The target was TrmB, a sugar-specific transcriptional regulator from Halobacteria, and the sequence used here may be a single domain of it.

Target sequence: MQRPIQSNSPSGTGLSTMPADLESPRAKLVYLYLSTQGDASITDLQNGLEMKKLSLYSILGTLRERGLVDQDAERYRIA

Starting binder, a nanobody of 125 residues: QVQLQESGGGLVQAGGSLRLSCAASGRTLGVVTIGWFRQAPGKEREFVAAIHLISDETKYVDSVKGRFTISRDNSKNTVYLEMNSLKPEDTAVYYCGARLLSPIISPEPEKYAYWGQGTQVTVSS

Predicted structure:
Amino acid sequence: MQRPIQSNSPSGTGLSTMPADLESPRAKLVYLYLSTQGDASITDLQNGLEMKKLSLYSILGTLRERGLVDQDAERYRIA
Amino acid sequence: QVQLQESGGGLVQAGGSLRLSCAASGRTLGVVTIGWFRQAPGKEREFVAAIHLISDETKYVDSVKGRFTISRDNSKNTVYLEMNSLKPEDTAVYYCGARLLSPIISPEPEKYAYWGQGTQVTVSS
Repeated sequence: MQRPIQSNSPSGTGLSTMPADLESPRAKLVYLYLSTQGDASITDLQNGLEMKKLSLYSILGTLRERGLVDQDAERYRIA
Repeated sequence: QVQLQESGGGLVQAGGSLRLSCAASGRTLGVVTIGWFRQAPGKEREFVAAIHLISDETKYVDSVKGRFTISRDNSKNTVYLEMNSLKPEDTAVYYCGARLLSPIISPEPEKYAYWGQGTQVTVSS
């Protein structure tokens, strides 16, 4: 056992708010982008993550189906 | 503002081992890659190894495969480079760099947004 004087806080890392059941690294990155940069358009995501739009639409669709991301017009954000 | 601090360098005989540490602090949210680079006098900064903090993927330059191991300690915001079977050719200043929000590990120093000050590794023959 380690007594986590500093570690029982949520890890204190950039990953502390990511849903634990996201298995795809790319889905984790899209989620992390939205959680750190705020809402974003598909073009913002494409430029920021260097991912193809087709991949992004697929990932965002899955994230929306799971209730993790909302879409308002052409902008996406954490639900 | 991400701050990186390398430690663990020093003088070692050929065949010996060192473990370098890269401690990250500050606004580390969004840092997804930590890479190790090295620079010998009169040479360009050379990619050594990197770890992607989301996928746990690692990448190594061919000359260190089997000798160097990159790893991380999630609880300490620290990445390690274990260097075994050191050779005089490994002598250099070692730097860690941090890359933001990308799905891939890049060997290009230009892709890394933040850098530490470096730690000297000297391997005597």

The site on the target was mostly helical. It took in Pro25, Arg26, Lys28, Leu29, Leu32, Tyr33, Thr36 and Gln37, along with Gly48 and Leu49 and the loop residues Glu50 and Met51. All the structures and binding effects described here came from computation, and none was measured.

Each variant was made from the working design, meaning the best one so far, and compared with it. The first working design was the starting nanobody, which could not be placed on the target with any confidence. Residues are numbered sequentially along each chain, not by an antibody scheme, and CDR1, CDR2 and CDR3 are the nanobody's binding loops.

## Variant 1: positions 29 and 55

Threonine in place of the binder's Leu29 in CDR1, together with asparagine in place of Ser55 in CDR2, was predicted to be harmful. Neither the variant nor its parent had a reliable position on the target, so there were no contacts to explain the difference. Both substitutions were dropped.

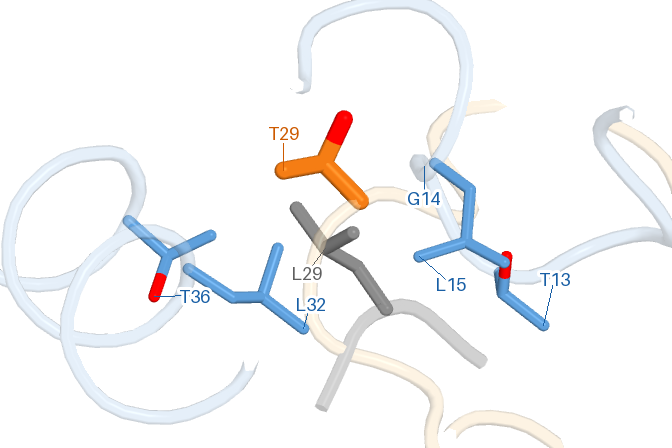
Threonine (orange) in place of the binder's Leu29 (gray), with target residues Gly14, Leu32 and Thr36 among those in blue. Throughout, dashed lines are the polar contacts of just the one model drawn; only those that persist from model to model count as bonds in the text.

## Variant 2: positions 54 and 102

The next variant had asparagine in place of Ile54 in CDR2 and glycine in place of Ser102 in CDR3, and it too was predicted to be harmful. It made one position more polar and the other more flexible, but with the binding mode still uncertain, neither could be blamed. The starting nanobody remained the working design.

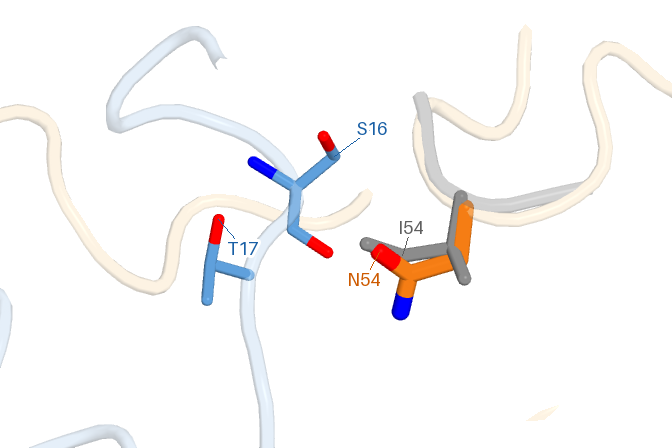
Asparagine in place of Ile54, with the old binder laid onto the new pose and target Ser16 and Thr17 drawn.

## Variant 3: positions 100 and 101

Glutamine in place of Leu100 and phenylalanine in place of Leu101, neighbors in CDR3, were together predicted to be helpful. The nanobody now settled into a defined pose, with Phe101 against the target's Leu32, Tyr33, Gln37 and Leu49. An aromatic ring plausibly suited this largely hydrophobic patch. Gln100 made no lasting contact, though it could have influenced the loop's shape, so the credit belonged to the pair. Both were carried forward.

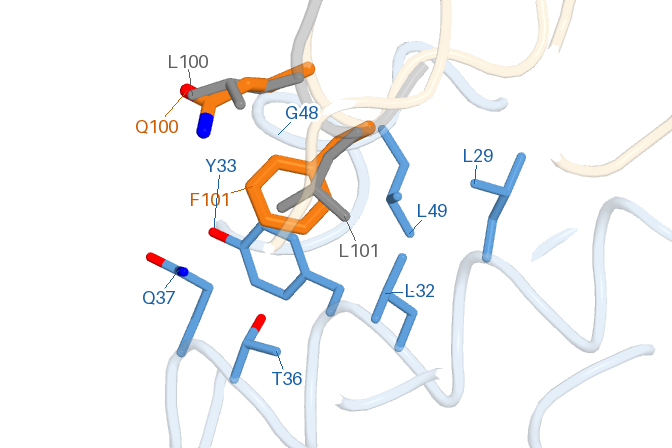
Phenylalanine in place of Leu101 and glutamine in place of Leu100, with target Leu32, Tyr33, Gln37 and Leu49.

## Variant 4: positions 54 and 101

With leucine in place of Ile54 and aspartate in place of Phe101, the prediction was strongly harmful. The binder's Ile54 had rested on the target's Pro25, Lys28 and Leu29, and Phe101 on the patch around Tyr33, but the variant had no dependable pose at all. Burying a charge among hydrophobic side chains is costly, which made aspartate the likelier culprit, although it was not tested alone. Neither substitution was kept.

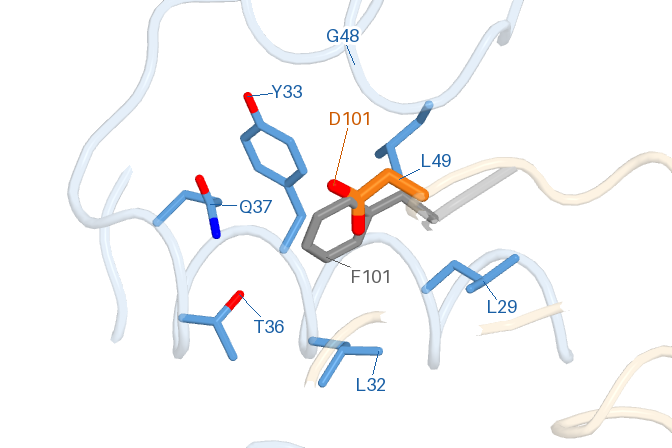
Aspartate in place of Phe101, with the variant laid onto the earlier pose beside target Leu32, Tyr33, Gln37 and Leu49.

## Variant 5: positions 54 and 99

Threonine in place of Ile54, combined with alanine in place of Arg99 in CDR3, was predicted to be very harmful. Once again the pose became uncertain. The binder's Arg99 had formed a salt bridge with the target's Glu50, which alanine cannot do, and threonine offered less hydrophobic surface to the target's Pro25, Lys28 and Leu29. Either loss might have been enough, and the working design kept both original residues.

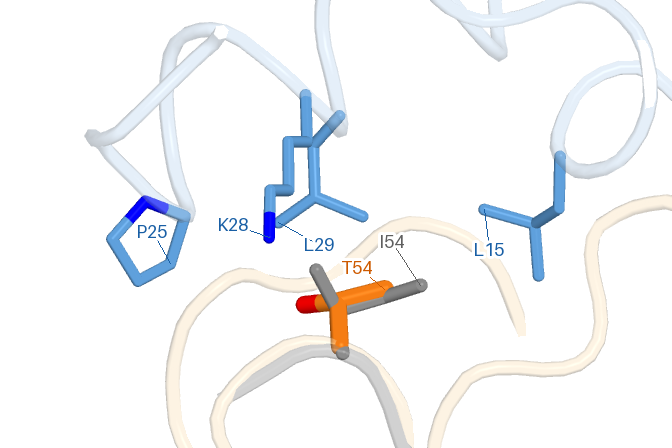
Threonine in place of Ile54, with the variant laid onto the earlier pose beside target Pro25, Lys28 and Leu29.

## Variant 6: position 103

Alanine in place of Pro103 in CDR3 was predicted to be very helpful. The proline had leaned on the target's Arg26, Leu29 and Met51. Alanine kept the Met51 contact and formed a backbone-to-backbone hydrogen bond with the target's Leu49, while the binder's Ile104 came to rest against target Glu50.

Proline restricts the backbone and has no amide hydrogen to donate, so removing it probably let the loop pair with the target's main chain. Ala103 joined the working design.

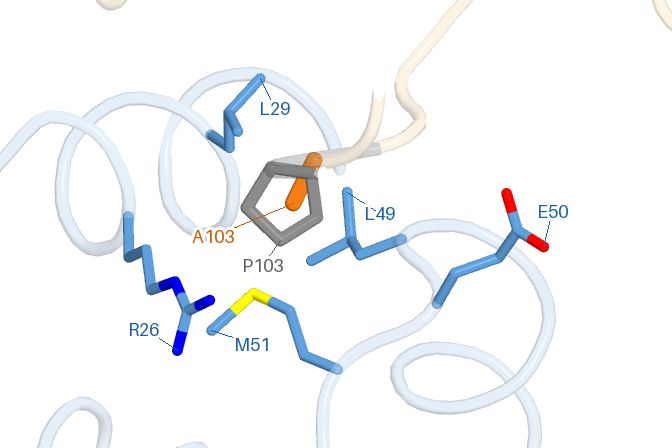
Alanine in place of Pro103, with target Arg26, Leu29, Leu49, Glu50 and Met51.

## Variant 7: position 29

Serine in place of the binder's Leu29 was predicted to be harmless, with no clear gain either. Leucine had lain against the target's Gly14, Leu32 and Thr36, whereas serine only grazed them. That so much packing could go unmissed suggested that this CDR1 contact contributed little. The leucine stayed.

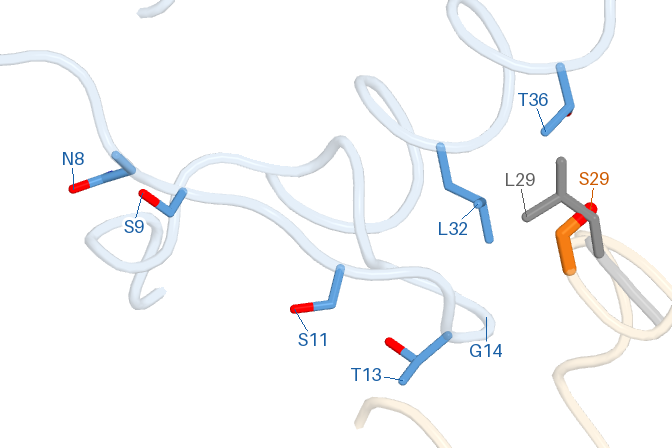
Serine in place of the binder's Leu29, with target Gly14, Leu32 and Thr36.

## Variant 8: positions 29 and 101

This variant carried methionine in place of the binder's Leu29 and arginine in place of Phe101, a combination predicted to be highly harmful. Methionine still met the target's Gly14 and Thr36, trading Leu32 for Leu15. Arginine lay against target Tyr33 and Gln37, just as the phenylalanine did in the working design. The contacts alone therefore explained little. A positive charge may have been unwelcome where the ring had been, but the pair was not separated, and both were discarded.

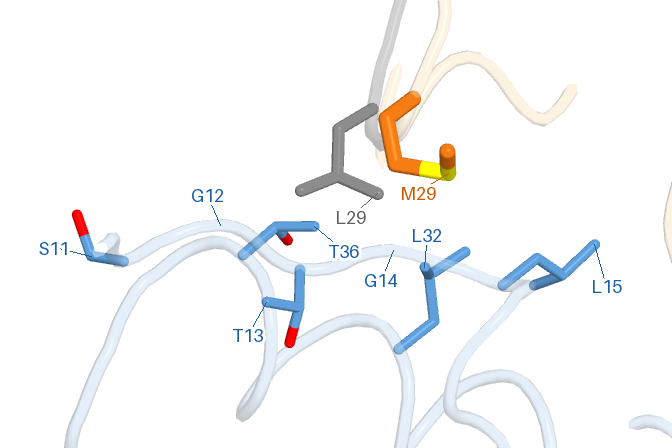
Methionine in place of the binder's Leu29, with target Gly14, Leu15, Leu32 and Thr36.

## Variant 9: positions 29 and 101

Tyrosine in place of the binder's Leu29, with leucine in place of Phe101, was predicted to be harmful. Tyrosine touched the target's Gly14 and Thr36 but no longer Leu32, while Leu101 reached target Leu32 as well as Tyr33 and Gln37. The bulkier tyrosine may have fitted poorly, though this variant could not show which substitution was responsible. The working design was unchanged.

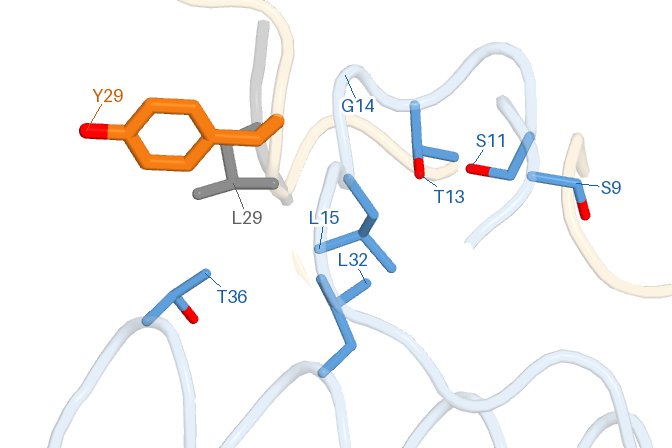
Tyrosine in place of the binder's Leu29, with target Gly14, Leu32 and Thr36.

## Variant 10: positions 30 and 55

Alanine in place of Gly30 in CDR1 and leucine in place of Ser55 were predicted to be helpful as a pair. Glycine had just brushed the target's Leu32, and alanine made no consistent contact. Leucine kept serine's contact with target Pro25 and extended to Arg26, while the binder's Ile54 let go of Pro25.

A proline ring and the hydrocarbon part of an arginine are reasonable partners for leucine, but alanine may also have helped by stiffening CDR1. Both entered the working design.

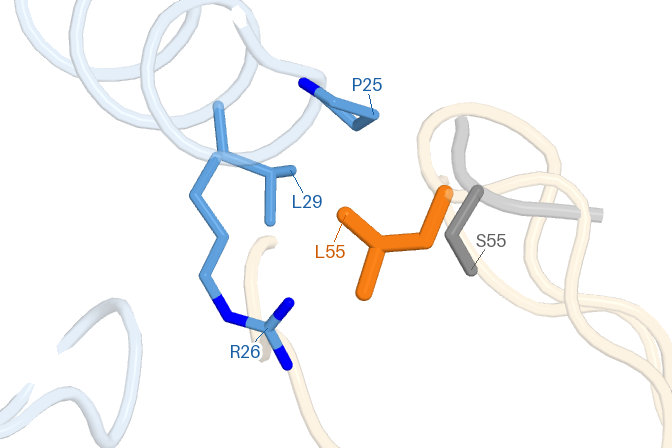
Leucine in place of Ser55, with target Pro25, Arg26 and Leu29.

## Variant 11: position 102

On its own, arginine in place of Ser102 was predicted to be very harmful. Serine had made a hydrogen bond to the target's Glu50. Arginine formed a salt bridge with that glutamate, hydrogen-bonded to the backbone of target Gly48, and lay along Gly48, Leu49 and Glu50.

These richer contacts did not explain the result. Perhaps fitting a long, charged side chain here cost more in strain and lost hydration than it returned. Serine was retained.

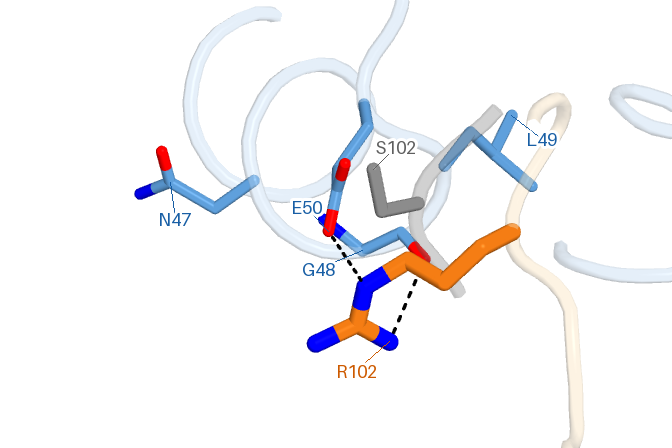
Arginine in place of Ser102, with target Gly48, Leu49 and Glu50.

## Variant 12: positions 102 and 104

Asparagine in place of Ser102 and valine in place of Ile104 gave a variant predicted to be strongly harmful. Asparagine lost the hydrogen bond to the target's Glu50 and only skimmed target Leu29, Gly48, Leu49 and Glu50. The shorter valine hardly reached Glu50, where isoleucine had packed. The binder's Phe101 picked up target Leu32 and Leu49, but this apparently did not make up for the looser hold on the glutamate. Neither substitution went forward.

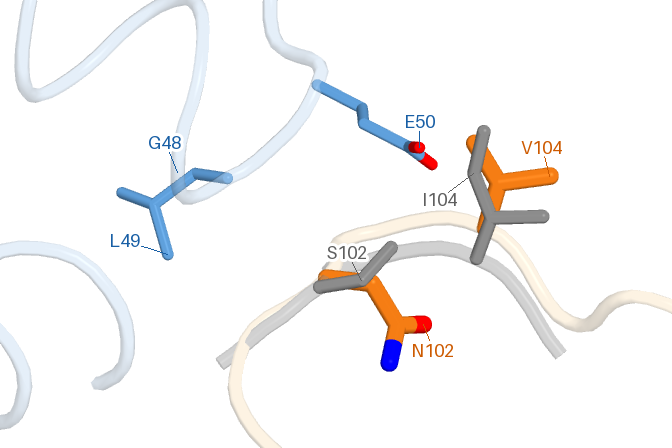
Asparagine in place of Ser102 and valine in place of Ile104, with target Gly48, Leu49 and Glu50.

## Variant 13: positions 102 and 103

When arginine in place of Ser102 was paired with tyrosine in place of Ala103, the change was predicted to be very harmful. The nanobody could no longer be placed reliably, leaving no trustworthy counterpart to its hydrogen bonds with the target's Glu50 and Leu49. Arginine alone had been damaging but had left a defined pose, so the large tyrosine probably added crowding near target Met51. The variant was set aside.

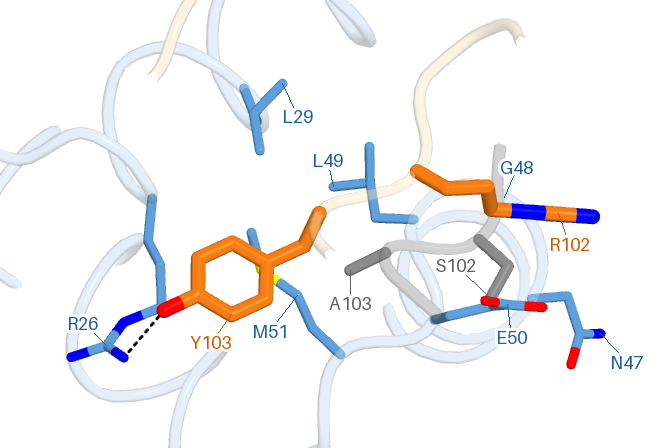
Tyrosine in place of Ala103 and arginine in place of Ser102, with target Leu49, Glu50 and Met51.

## Variant 14: position 101

Leucine in place of Phe101, this time alone, was predicted to be harmless. It preserved the contacts with the target's Tyr33 and Gln37 and added Leu32, which the binder's Ile54 now also touched. In this background, the position evidently did not need an aromatic ring. That pointed toward tyrosine as the problem in variant 9, although the working design had changed since then. With no clear gain, Phe101 stayed.

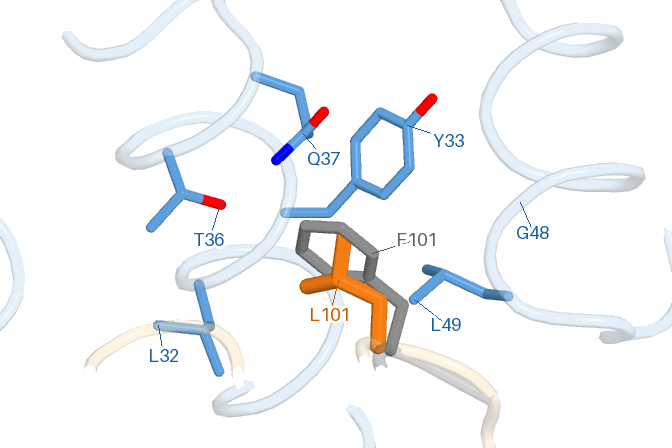
Leucine in place of Phe101, with target Leu32, Tyr33 and Gln37.

## Variant 15: position 55

Tyrosine in place of Leu55 was predicted to be harmful. It still sat on the target's Pro25 but lost Arg26, and the binder's Ile54 regained its contact with Pro25. The flat, rigid ring seemed less able than leucine to fit against both target residues at once. Leu55 was kept.

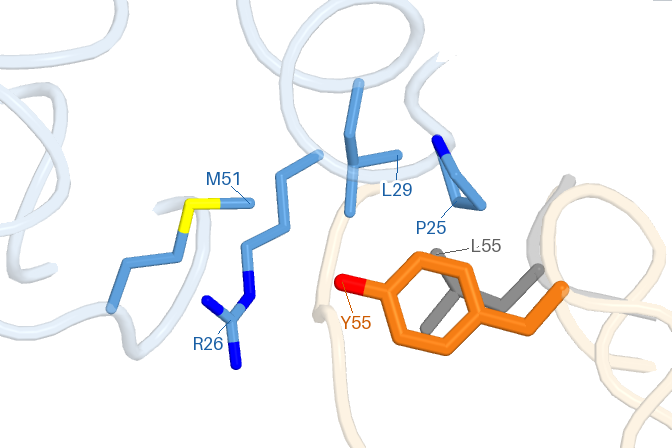
Tyrosine in place of Leu55, with target Pro25 and Arg26.

## Variant 16: position 102

Asparagine in place of Ser102, now with no second substitution, was predicted to be strongly harmful. The hydrogen bond to the target's Glu50 gave way to glancing contacts, and the binder's Phe101 again gained target Leu32 and Leu49. The binder's Ile104, though unchanged, lost its packing on Glu50.

Asparagine alone could thus account for a loss like that of variant 12. Taken with the arginine result, this suggested that serine's small size mattered along with its hydroxyl, and it remained in place.

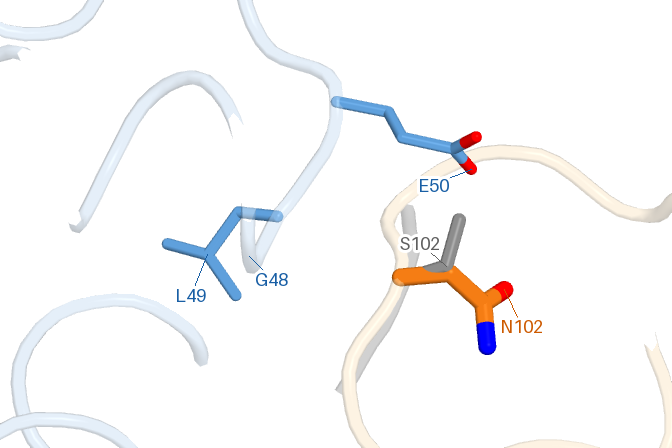
Asparagine in place of Ser102, with target Gly48, Leu49 and Glu50.

## Variant 17: positions 55 and 101

Glutamine in place of Leu55 came with methionine in place of Phe101, and the predicted effect was very harmful. Glutamine held on to the target's Pro25 but exchanged Arg26 for Leu29. Methionine kept target Tyr33, left Gln37, and touched Leu32 and Leu49. A polar amide on a hydrophobic surface and a more flexible side chain at position 101 were both possible costs, and their shares could not be told apart. Both were left behind.

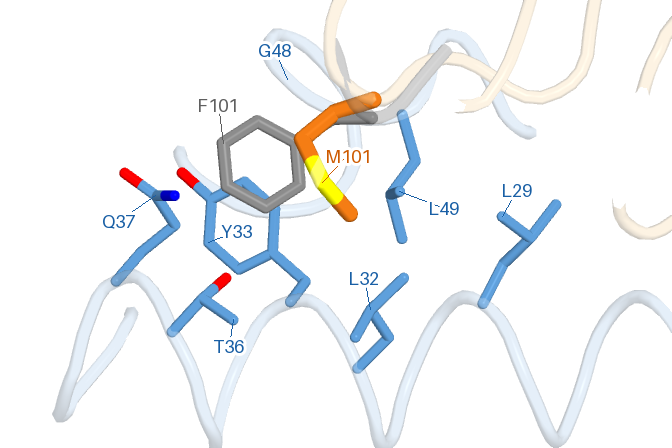
Methionine in place of Phe101, with target Leu32, Tyr33, Gln37 and Leu49.

## Variant 18: positions 55 and 101

Aspartate in place of Leu55, alongside leucine in place of Phe101, was predicted to be highly harmful. Leu101 met the target's Leu32, Tyr33 and Gln37, as it had when it was harmless alone, so aspartate was the probable cause. It touched only target Pro25, which the binder's Ile54 also reached again, and it formed no salt bridge with Arg26. A nearby positive charge, it seemed, was not enough to make an acid useful here. The working design stood.

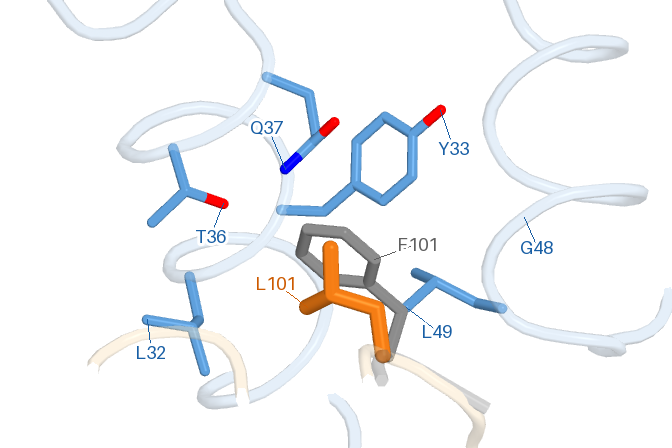
Leucine in place of Phe101, with target Leu32, Tyr33 and Gln37.

## Variant 19: positions 101 and 103

Isoleucine in place of both Phe101 and Ala103 was predicted to be very harmful. Ile101 lay on the target's Leu32, Tyr33 and Leu49 but missed Gln37. Ile103 kept the backbone hydrogen bond to target Leu49, yet moved from Met51 to Arg26, Leu29 and Glu50, and the binder's Leu55 lost its contact with Arg26. Side chains that branch so close to the backbone may have distorted the fit of CDR3, though neither substitution was tested singly. Neither was adopted.

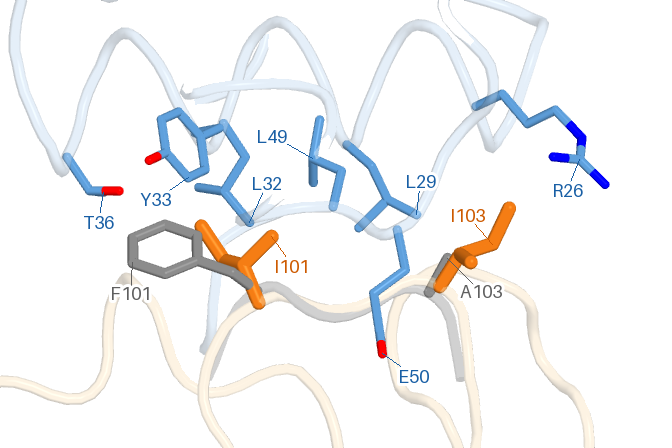
Isoleucine in place of Phe101 and Ala103, with the old binder laid onto the new pose beside target Arg26, Leu29, Tyr33 and Leu49.

## What the predictions favor

The best design overall was variant 10. It differed from the starting nanobody by Ala30, Leu55, Gln100, Phe101 and Ala103, was predicted to be far better, and had a confidently modelled interface.

Final sequence: QVQLQESGGGLVQAGGSLRLSCAASGRTLAVVTIGWFRQAPGKEREFVAAIHLILDETKYVDSVKGRFTISRDNSKNTVYLEMNSLKPEDTAVYYCGARQFSAIISPEPEKYAYWGQGTQVTVSS

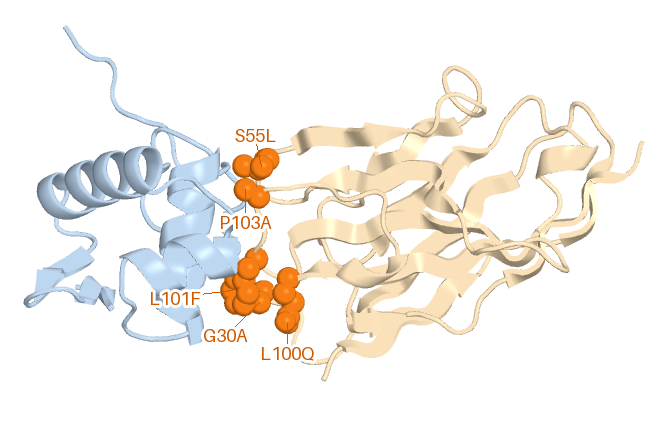
The final complex, with the target in pale blue, the binder in pale orange and the side chains that differ from the start as orange spheres.

CDR3 carried much of the modelled interface. At binder position 101, the predictions favored phenylalanine or leucine against the target's Tyr33 and Gln37. At 102 they favored serine, hydrogen-bonded to target Glu50, and at 103 alanine, lying on Met51 with its backbone paired to Leu49. The binder's Arg99 and Ile104 completed the hold on Glu50 through a salt bridge and packing, although each was only ever changed alongside another residue.

CDR2 covered the other end of the site, with His52 on the target's Leu29, Ile54 on Lys28 and Leu29, and Leu55 on Pro25 and Arg26. Medium-sized aliphatic side chains fared best at 54 and 55. In CDR1, the binder's Leu29 touched target Thr36 but appeared to matter less, since serine was tolerated there.

The predictions argued most directly against proline at 103, asparagine or arginine at 102, and tyrosine or aspartate at 55. Variants with a charge at 101 or a bulky residue at 103 also fared badly, though always with a second substitution. Overall, the modelled target favored a close fit along Leu49, Glu50 and Met51, with small binder side chains at 102 and 103 and hydrophobic packing on the neighboring helical surface.